Reading the interface between a minibinder and ferredoxin

A proline, its ring offering a small nonpolar surface, sits between a cysteine and a valine in one loop of our target, ferredoxin. Facing this protein is a helical minibinder of 90 residues. Every structure and binding outcome here is a computational prediction, and none comes from an assay.

Target sequence: MPFFTGSIVIEKNLSCEHLLFIDIHQGELNIADNSNKVPENVSGSYYVDEECIGCELCVDTAPDNFKMAEDGTHAYVYKQPEGDSETELSDEALSSCPVDAIGDDG

Starting binder: DEKRKIERLFRVAARILLEAMEISDPYMRRAYKKMIRKLKRLVREFSERDRSRRMFMQLLLFFKLVARVIERYDPELQEEVDELRRILNQ

Structure prediction before any mutation:
């Protein structure tokens, strides 16, 4: 095989471009359930529900607003987002949650 | 070298998630599908040469996410998680 493909394509992400073609057939979009919130959430629009799997992504994404429970089993909102920066990071946490356990309709 | 490290991380993470989807229950399979969707977005942004600090933070958080979820819900893939972490620590 021509080596130009190996060198240049590796520098342009050849080794990972195949990943863009993974076909996973998206299922239905889920949303969090505001009737099923974890108890530690402070009052307000943002909350974590009981579907949380404890992955810590939201705490890493928006540490000013999300925290892990003491037993490490789930996250919760300990401070509602204040200002544009915290709101942006909290929305990123919501959209990135792998089990859609974070809502903003609380 | 950083670019090649990130490319290896993408490949390992993709393999882990695809394997996990094959062996997991329907609930976790849905979570793994969403994580693959995030991976594809990150690959696309990385290919467009976005090298911002925000981009690298998102990459780090994503690879940490993969490791944590697999360790908790599909621990038979621990060897693959160890490979991912080894690359992260280079």
């Amino acid at each position: 095989m021509p080596f130009f493909t190996g060198s240049i394509v590796i520098e342009k992400n050849l080794s990972c471009e195949h990943l863009l073609f993974i076909d996973i057939h998206q299922g239905e979009l889920n949303i969090a359930d505001n009737s099923n919130k974890v108890p530690e959430n402070v009052s307000g629009s943002y909350y974590v529900d009981e579907e949380c799997i404890g992955c810590e992504l939201c705490v890493d994404t928006a540490p000013d607003n999300f925290k892990m429970a003491e037993d490490g089993t789930h996250a919760y909102v300990y401070k509602q987002p204040e200002g544009d920066s915290e709101t942006e990071l909290s929305d990123e946490a919501l959209s990135s949650c792998p089990v859609d356990a974070i809502g903003d309709d609380g | 070298d950083e670019k090649r490290k990130i490319e290896r991380l993408f490949r390992v993470a993709a393999r882990i998630l695809l394997e996990a989807m094959e062996i997991s229950d329907p609930y976790m399979r849905r979570a793994y599908k969403k994580m693959i969707r995030k991976l594809k977005r990150l690959v696309r942004e990385f290919s467009e040469r976005d090298r911002s600090r925000r981009m690298f933070m998102q990459l780090l958080l994503f690879f940490k996410l993969v490791a944590r979820v697999i360790e908790r819900y599909d621990p038979e893939l621990q060897e693959e998680v160890d490979e991912l972490r080894r690359i992260l620590n280079q």

Each variant is made from, and compared with, the best design so far, called the incumbent. Residues belong to the binder unless marked as the target's.

Q: What does L61H, in helix 3, do to complex formation?

A: Complex formation is predicted to be disfavoured. Histidine replaces a nonpolar side chain with a polar ring, but neither design has a reliable placement on the target, so contacts cannot explain the loss.

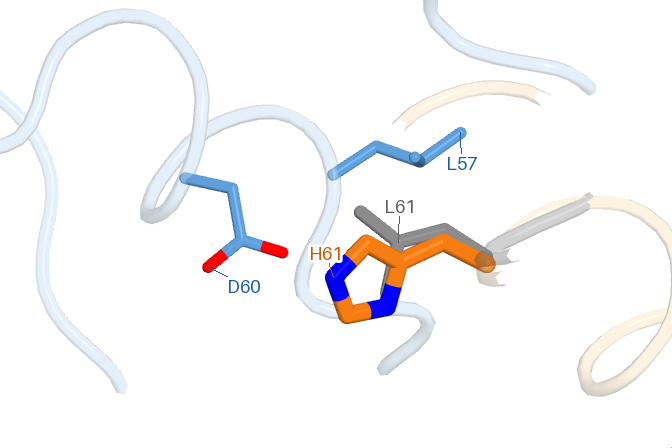
L61H near target Leu57 and Asp60, with the old binder overlaid on the new pose, the old side chain gray, the new one orange and target residues blue. Throughout, dashed lines are the polar contacts of just the one model drawn; some don't hold up in repeat predictions, and the text doesn't count them.

Q: How does E7A, in helix 1, alter the interaction?

A: The predicted interaction is diminished. Alanine removes a negative charge and most of the side chain, though the binding geometry is too uncertain to say which matters.

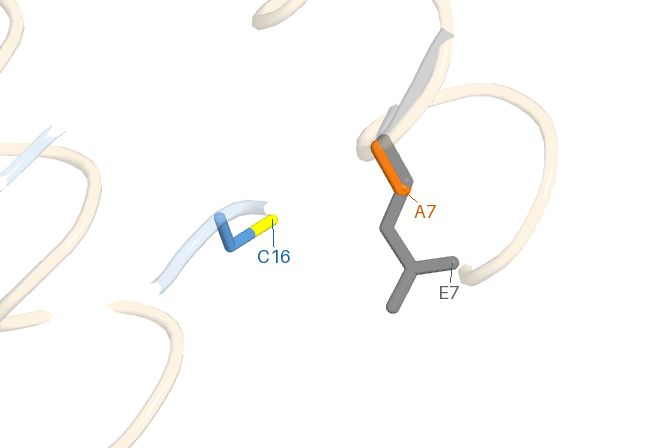
E7A near target Cys16, with the old binder overlaid on the new pose.

Q: Is K3N+Y27E+V69F an improvement or a regression over the incumbent?

A: A regression in predicted binding. Helix 1 loses a positive charge, helix 2 trades an aromatic ring for an acid, and helix 3 gains bulk. No single substitution can be blamed.

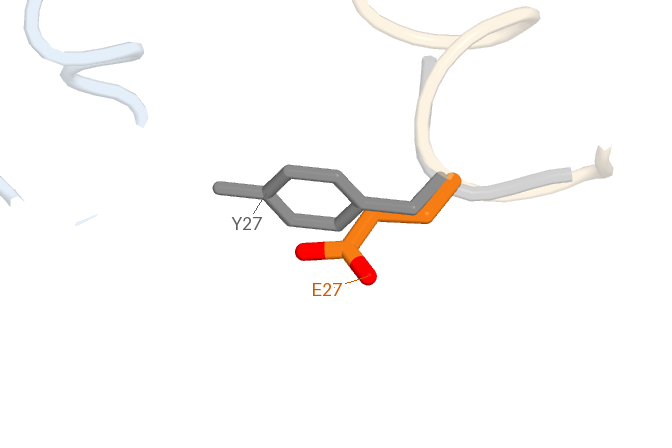
Y27E, with the old binder overlaid on the new pose and no target residue close enough to draw.

Q: Does binding survive R49K intact?

A: Yes, it is predicted to stay about the same. Lysine preserves the positive charge at this helix 2 position. A tie leaves the incumbent in place.

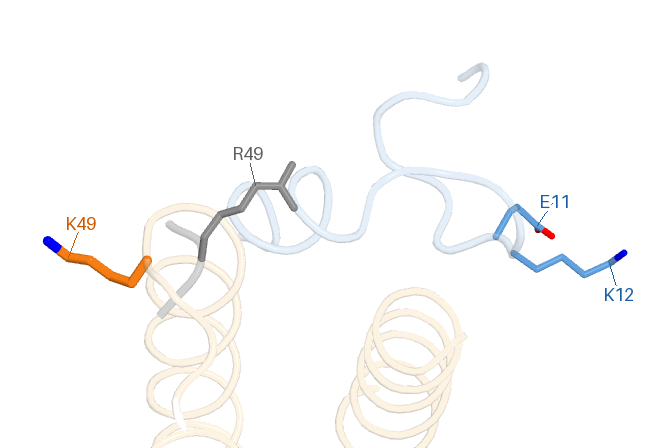
R49K near target Glu11 and Lys12.

Q: How does A31L affect complex formation?

A: It is predicted to be disfavoured. Leucine needs more room on helix 2 than alanine, so crowding is possible, but there is no dependable structure to check.

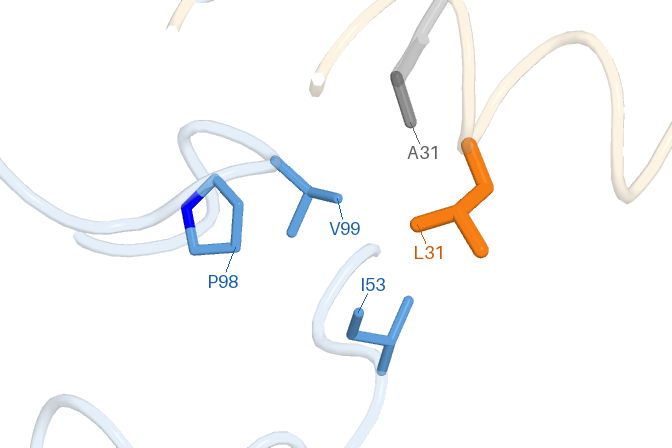
A31L near target Ile53, Pro98 and Val99.

Q: What happens to the interaction with M21L+I36K?

A: The computed interaction is diminished. Position 21 in helix 1 stays nonpolar, while position 36 in helix 2 becomes charged. The latter is the sharper chemical change, but their effects cannot be separated.

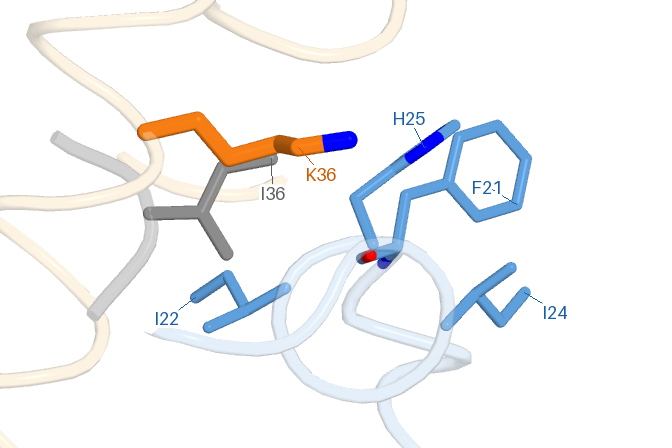
I36K near target Phe21, Ile22, Ile24 and His25.

Q: Is K3Q+A31W+R68H a step forward or back?

A: A step back in predicted binding. A larger residue at position 31 again accompanies a loss, although Lys3 and Arg68 also give up their charges. How the binder docks remains unclear.

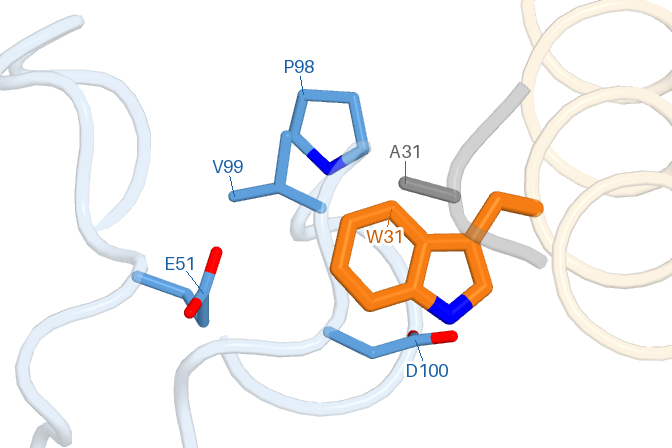
A31W near target Glu51, Pro98, Val99 and Asp100.

Q: Does binding hold up under S47H?

A: No, it is predicted to weaken. A small hydroxyl side chain on helix 2 becomes an imidazole ring, with no trustworthy contacts to interpret.

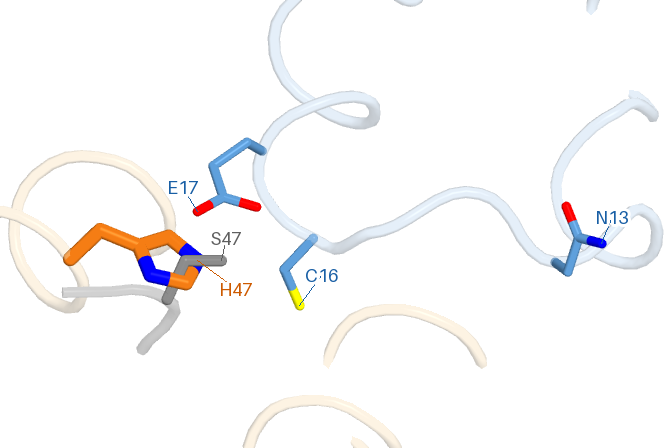
S47H near target Asn13, Cys16 and Glu17.

Q: What does L65A do to complex formation?

A: Complex formation is predicted to be strongly favoured, and this variant becomes the incumbent. The binder now has a well-defined placement, with Ala65 of helix 3 resting against target Pro98. Leucine was probably too large to let the surfaces meet, whereas alanine's methyl group fits and also suits a helix.

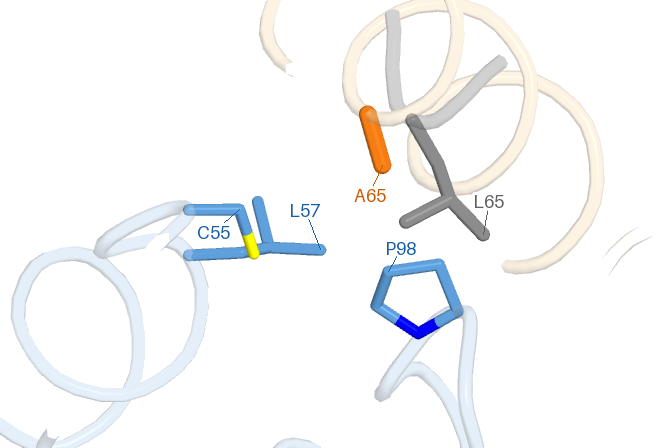
L65A near target Cys55, Leu57 and Pro98.

Q: How does K33R+R72Y alter the interaction?

A: The predicted interaction is essentially unaltered, so the incumbent stays. On helix 2, Arg33 lies against target Ile24 as lysine did. On helix 3, Tyr72 gives up arginine's hydrogen bonds to the backbone of target Gly54 and Gly72, while Met21 leaves target Ile24. Those contacts seem dispensable, unless Arg33 offsets their loss.

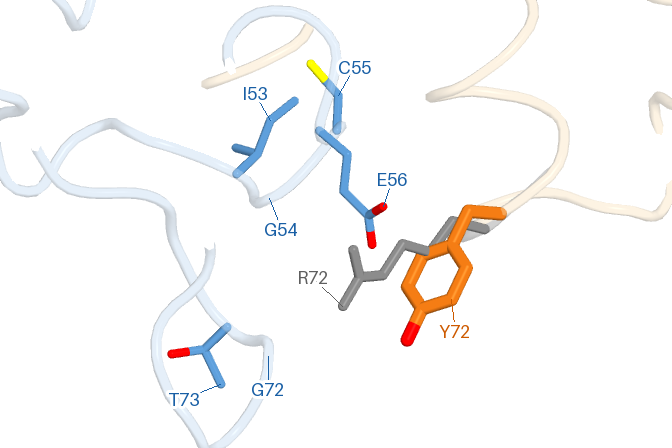
R72Y near target Ile53, Gly54, Cys55 and Gly72.

Q: Is Q58S+L61T+R68W an improvement or a regression?

A: A predicted regression. All three substitutions thin out the contacts of helix 3. Ser58 loses glutamine's hydrogen bond to the backbone of target Ser95, and Thr61 keeps target Ser96 but loses target Leu57. Trp68 still touches target Cys55, but lacks arginine's hydrogen bond to that backbone and its salt bridge to target Asp60. Arg72 loses its hydrogen bonds too, so several causes are plausible.

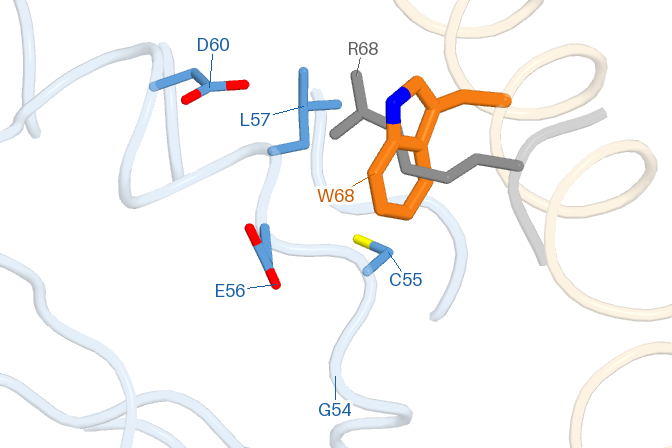
R68W near target Cys55, Glu56, Leu57 and Asp60.

Q: Does binding survive S47N+L61Q intact?

A: Yes, it is predicted to be on par, and neither substitution is kept. Position 47 only grazes the target either way. Gln61 loosens leucine's packing against target Leu57 and Ser96, but Arg68 now meets that same Leu57, perhaps compensating. Glu7 and Arg11 lose their hydrogen bonds to target Ser15 without evident net cost.

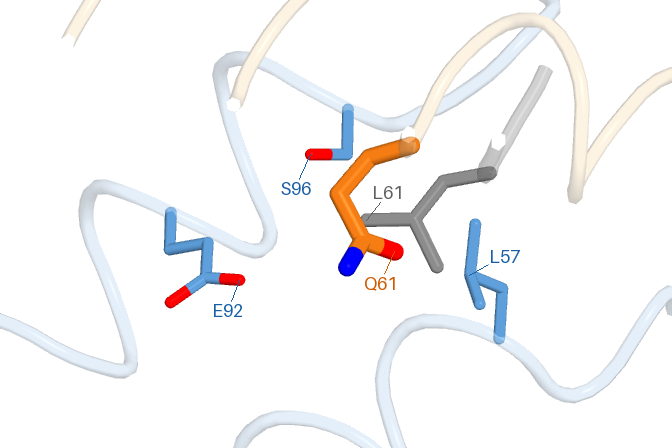
L61Q near target Leu57, Glu92 and Ser96.

Q: How does A14I+R49H affect complex formation?

A: It is predicted to be disfavoured. Ile14 touches target Leu19 as alanine did, and position 49 has no lasting contact in either form. Elsewhere, Glu7 and Arg11 let go of target Ser15, and Arg11 of target His18. The branched isoleucine may nudge helix 1 aside, though it is not tested alone.

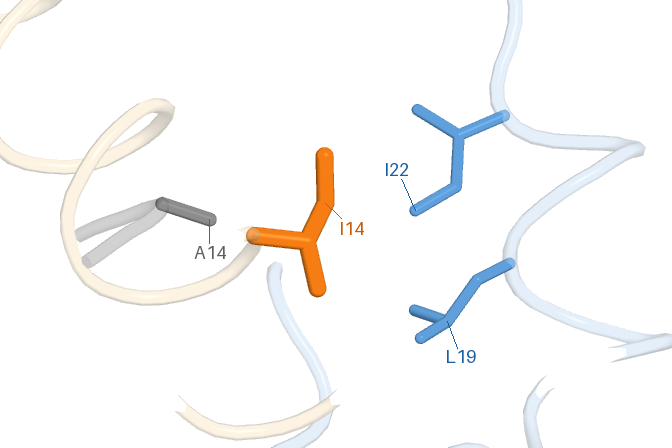
A14I near target Leu19 and Ile22.

Q: What happens to the interaction with R37E+R44E?

A: The modelled interaction is about the same, and the incumbent stands. Arg37 hydrogen-bonded to target Gln26, Asn30 and the backbone of target Gly27, whereas Glu37 simply leans on target Ile24. Glu44 retains arginine's contact with target Leu20. The contacts do not explain why two charge reversals on helix 2 are tolerated beside so acidic a target.

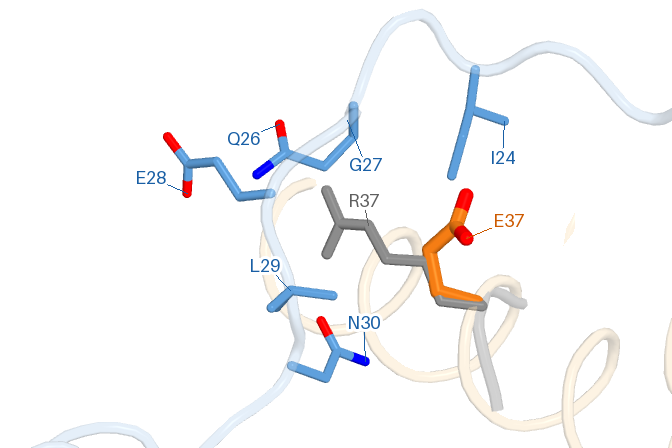
R37E near target Ile24, Gln26, Gly27, Glu28 and Asn30.

Q: Is K3H+K38I a gain or a loss for binding?

A: A predicted loss. Lys3 only brushed the target, and His3 makes no stable contact. Lys38 on helix 2, however, formed a salt bridge with target Asp100, hydrogen-bonded to the backbone of target Ser95 and Cys97, and lay against target Pro98. Ile38 only contacts target Ser96, and the binder shifts. This loop probably prefers a hydrogen-bond donor, which isoleucine's side chain lacks.

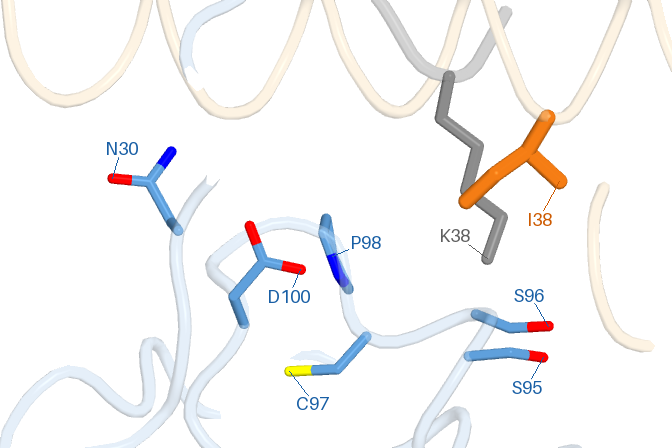
K38I near target Ser95, Ser96, Cys97, Pro98 and Asp100.

Q: Does binding come through K33Y intact?

A: No, it is predicted to weaken. Tyr33 settles against target Gln26 instead of target Ile24. The backbone of Lys34 loses its hydrogen bond to target Asn30, and helix 1 sheds contacts too. A rigid ring may fit here less well than flexible, positive lysine or arginine.

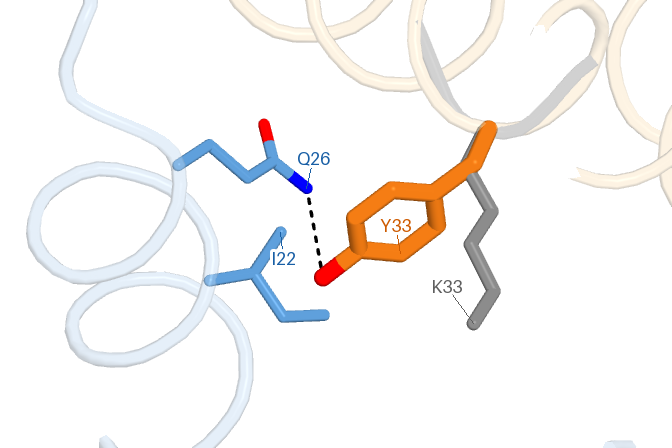
K33Y near target Ile22 and Gln26, with the old binder overlaid on the new pose.

Q: What does R11V+K38N do to complex formation?

A: Complex formation is predicted to be favoured, and both substitutions enter the incumbent. On helix 1, Val11 exchanges arginine's contacts with target Ser15 and His18 for nonpolar packing against target Leu14. Asn38 stays against target Pro98 and hydrogen-bonds to its backbone and to target Asp100, suggesting that a neutral donor can stand in for lysine. Met35 and Arg41 also gain hydrogen bonds to the target backbone. Either substitution, or both, could drive the gain.

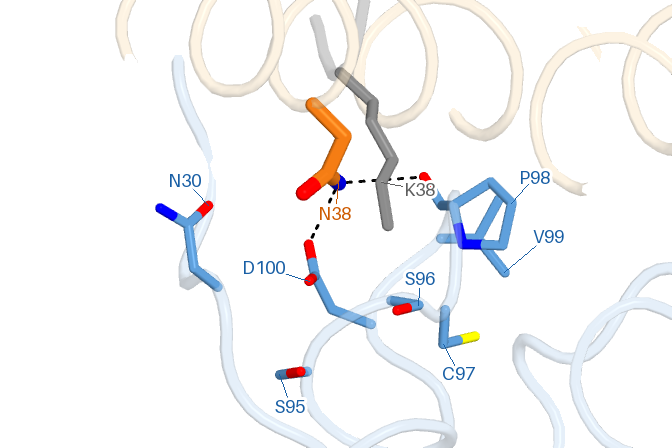
K38N near target Ser95, Cys97, Pro98 and Asp100.

Q: How does R15E+L18A+R68Q alter the interaction?

A: The predicted interaction is greatly diminished. On helix 1, position 15 remains peripheral, but Ala18 cannot reach target Ile8 and Ile22 as leucine did. Gln68 loses arginine's salt bridges to target Glu56 and Asp60 and its hydrogen bond to the backbone of target Cys55. Nonpolar packing and charge pairing disappear together, and either could be costly.

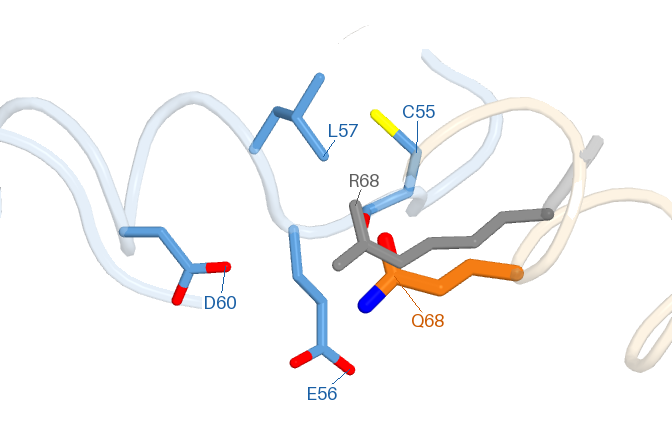
R68Q near target Cys55, Glu56, Leu57 and Asp60.

Q: Is K33R+I36L+S47L an improvement or a regression?

A: A predicted improvement, and all three are kept. Arg33 holds on to target Ile24, adds target Gln26 and forms a salt bridge with target Glu28. Leu36 meets target Ile24 as isoleucine did, while Leu47 only skims target Cys16 and Leu20. Phe10 and Val11 gain packing against target Leu19, and Phe10 against target Leu20. Since K33R also appeared in a tie, the credit belongs to the combination.

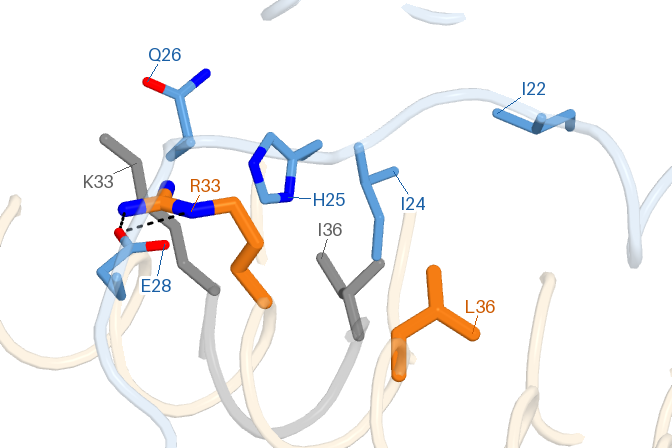
K33R+I36L near target Ile22, Ile24, His25, Gln26 and Glu28.

The best design overall carries R11V+K33R+I36L+K38N+S47L+L65A. It is predicted to bind far better than the start, through a confidently modelled interface.

Final binder: DEKRKIERLFVVAARILLEAMEISDPYMRRAYRKMLRNLKRLVREFLERDRSRRMFMQLLLFFKAVARVIERYDPELQEEVDELRRILNQ

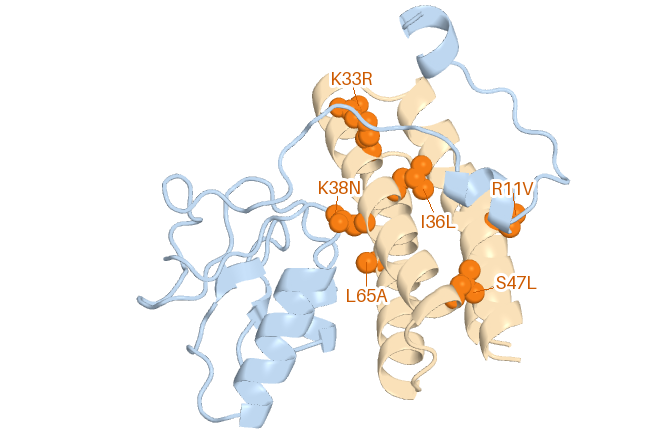
The final complex, with the target pale blue, the binder pale orange and side chains that differ from the start as orange spheres.

What, then, does this target want? Most clearly, the predictions favour a small side chain at position 65, where alanine alone brings a large gain and ends up against target Cys55. Around it, nonpolar Leu61, Phe62 and Val69 cover target Ile53, Cys55, Leu57 and Pro98. Arginine appears to suit position 68, pairing with target Glu56 and Asp60. Every variant replacing it fares worse, though none changes it alone.

On helix 2, the predictions favour a hydrogen-bond donor at 38 for target Pro98 and Asp100, a flexible positive residue at 33 near target Glu28, and an aliphatic one at 36 against target Ile24. On helix 1, they favour nonpolar Phe10, Val11 and a small Ala14 around target Leu19. Most of these preferences are inferred from grouped substitutions or modelled contacts.

The predictions argue against bulk at 31 or 65, tyrosine at 33, histidine at 47 or 61 and alanine at 7. Less certainly, they discourage isoleucine at 14 or 38, lysine at 36 and shortening Leu18.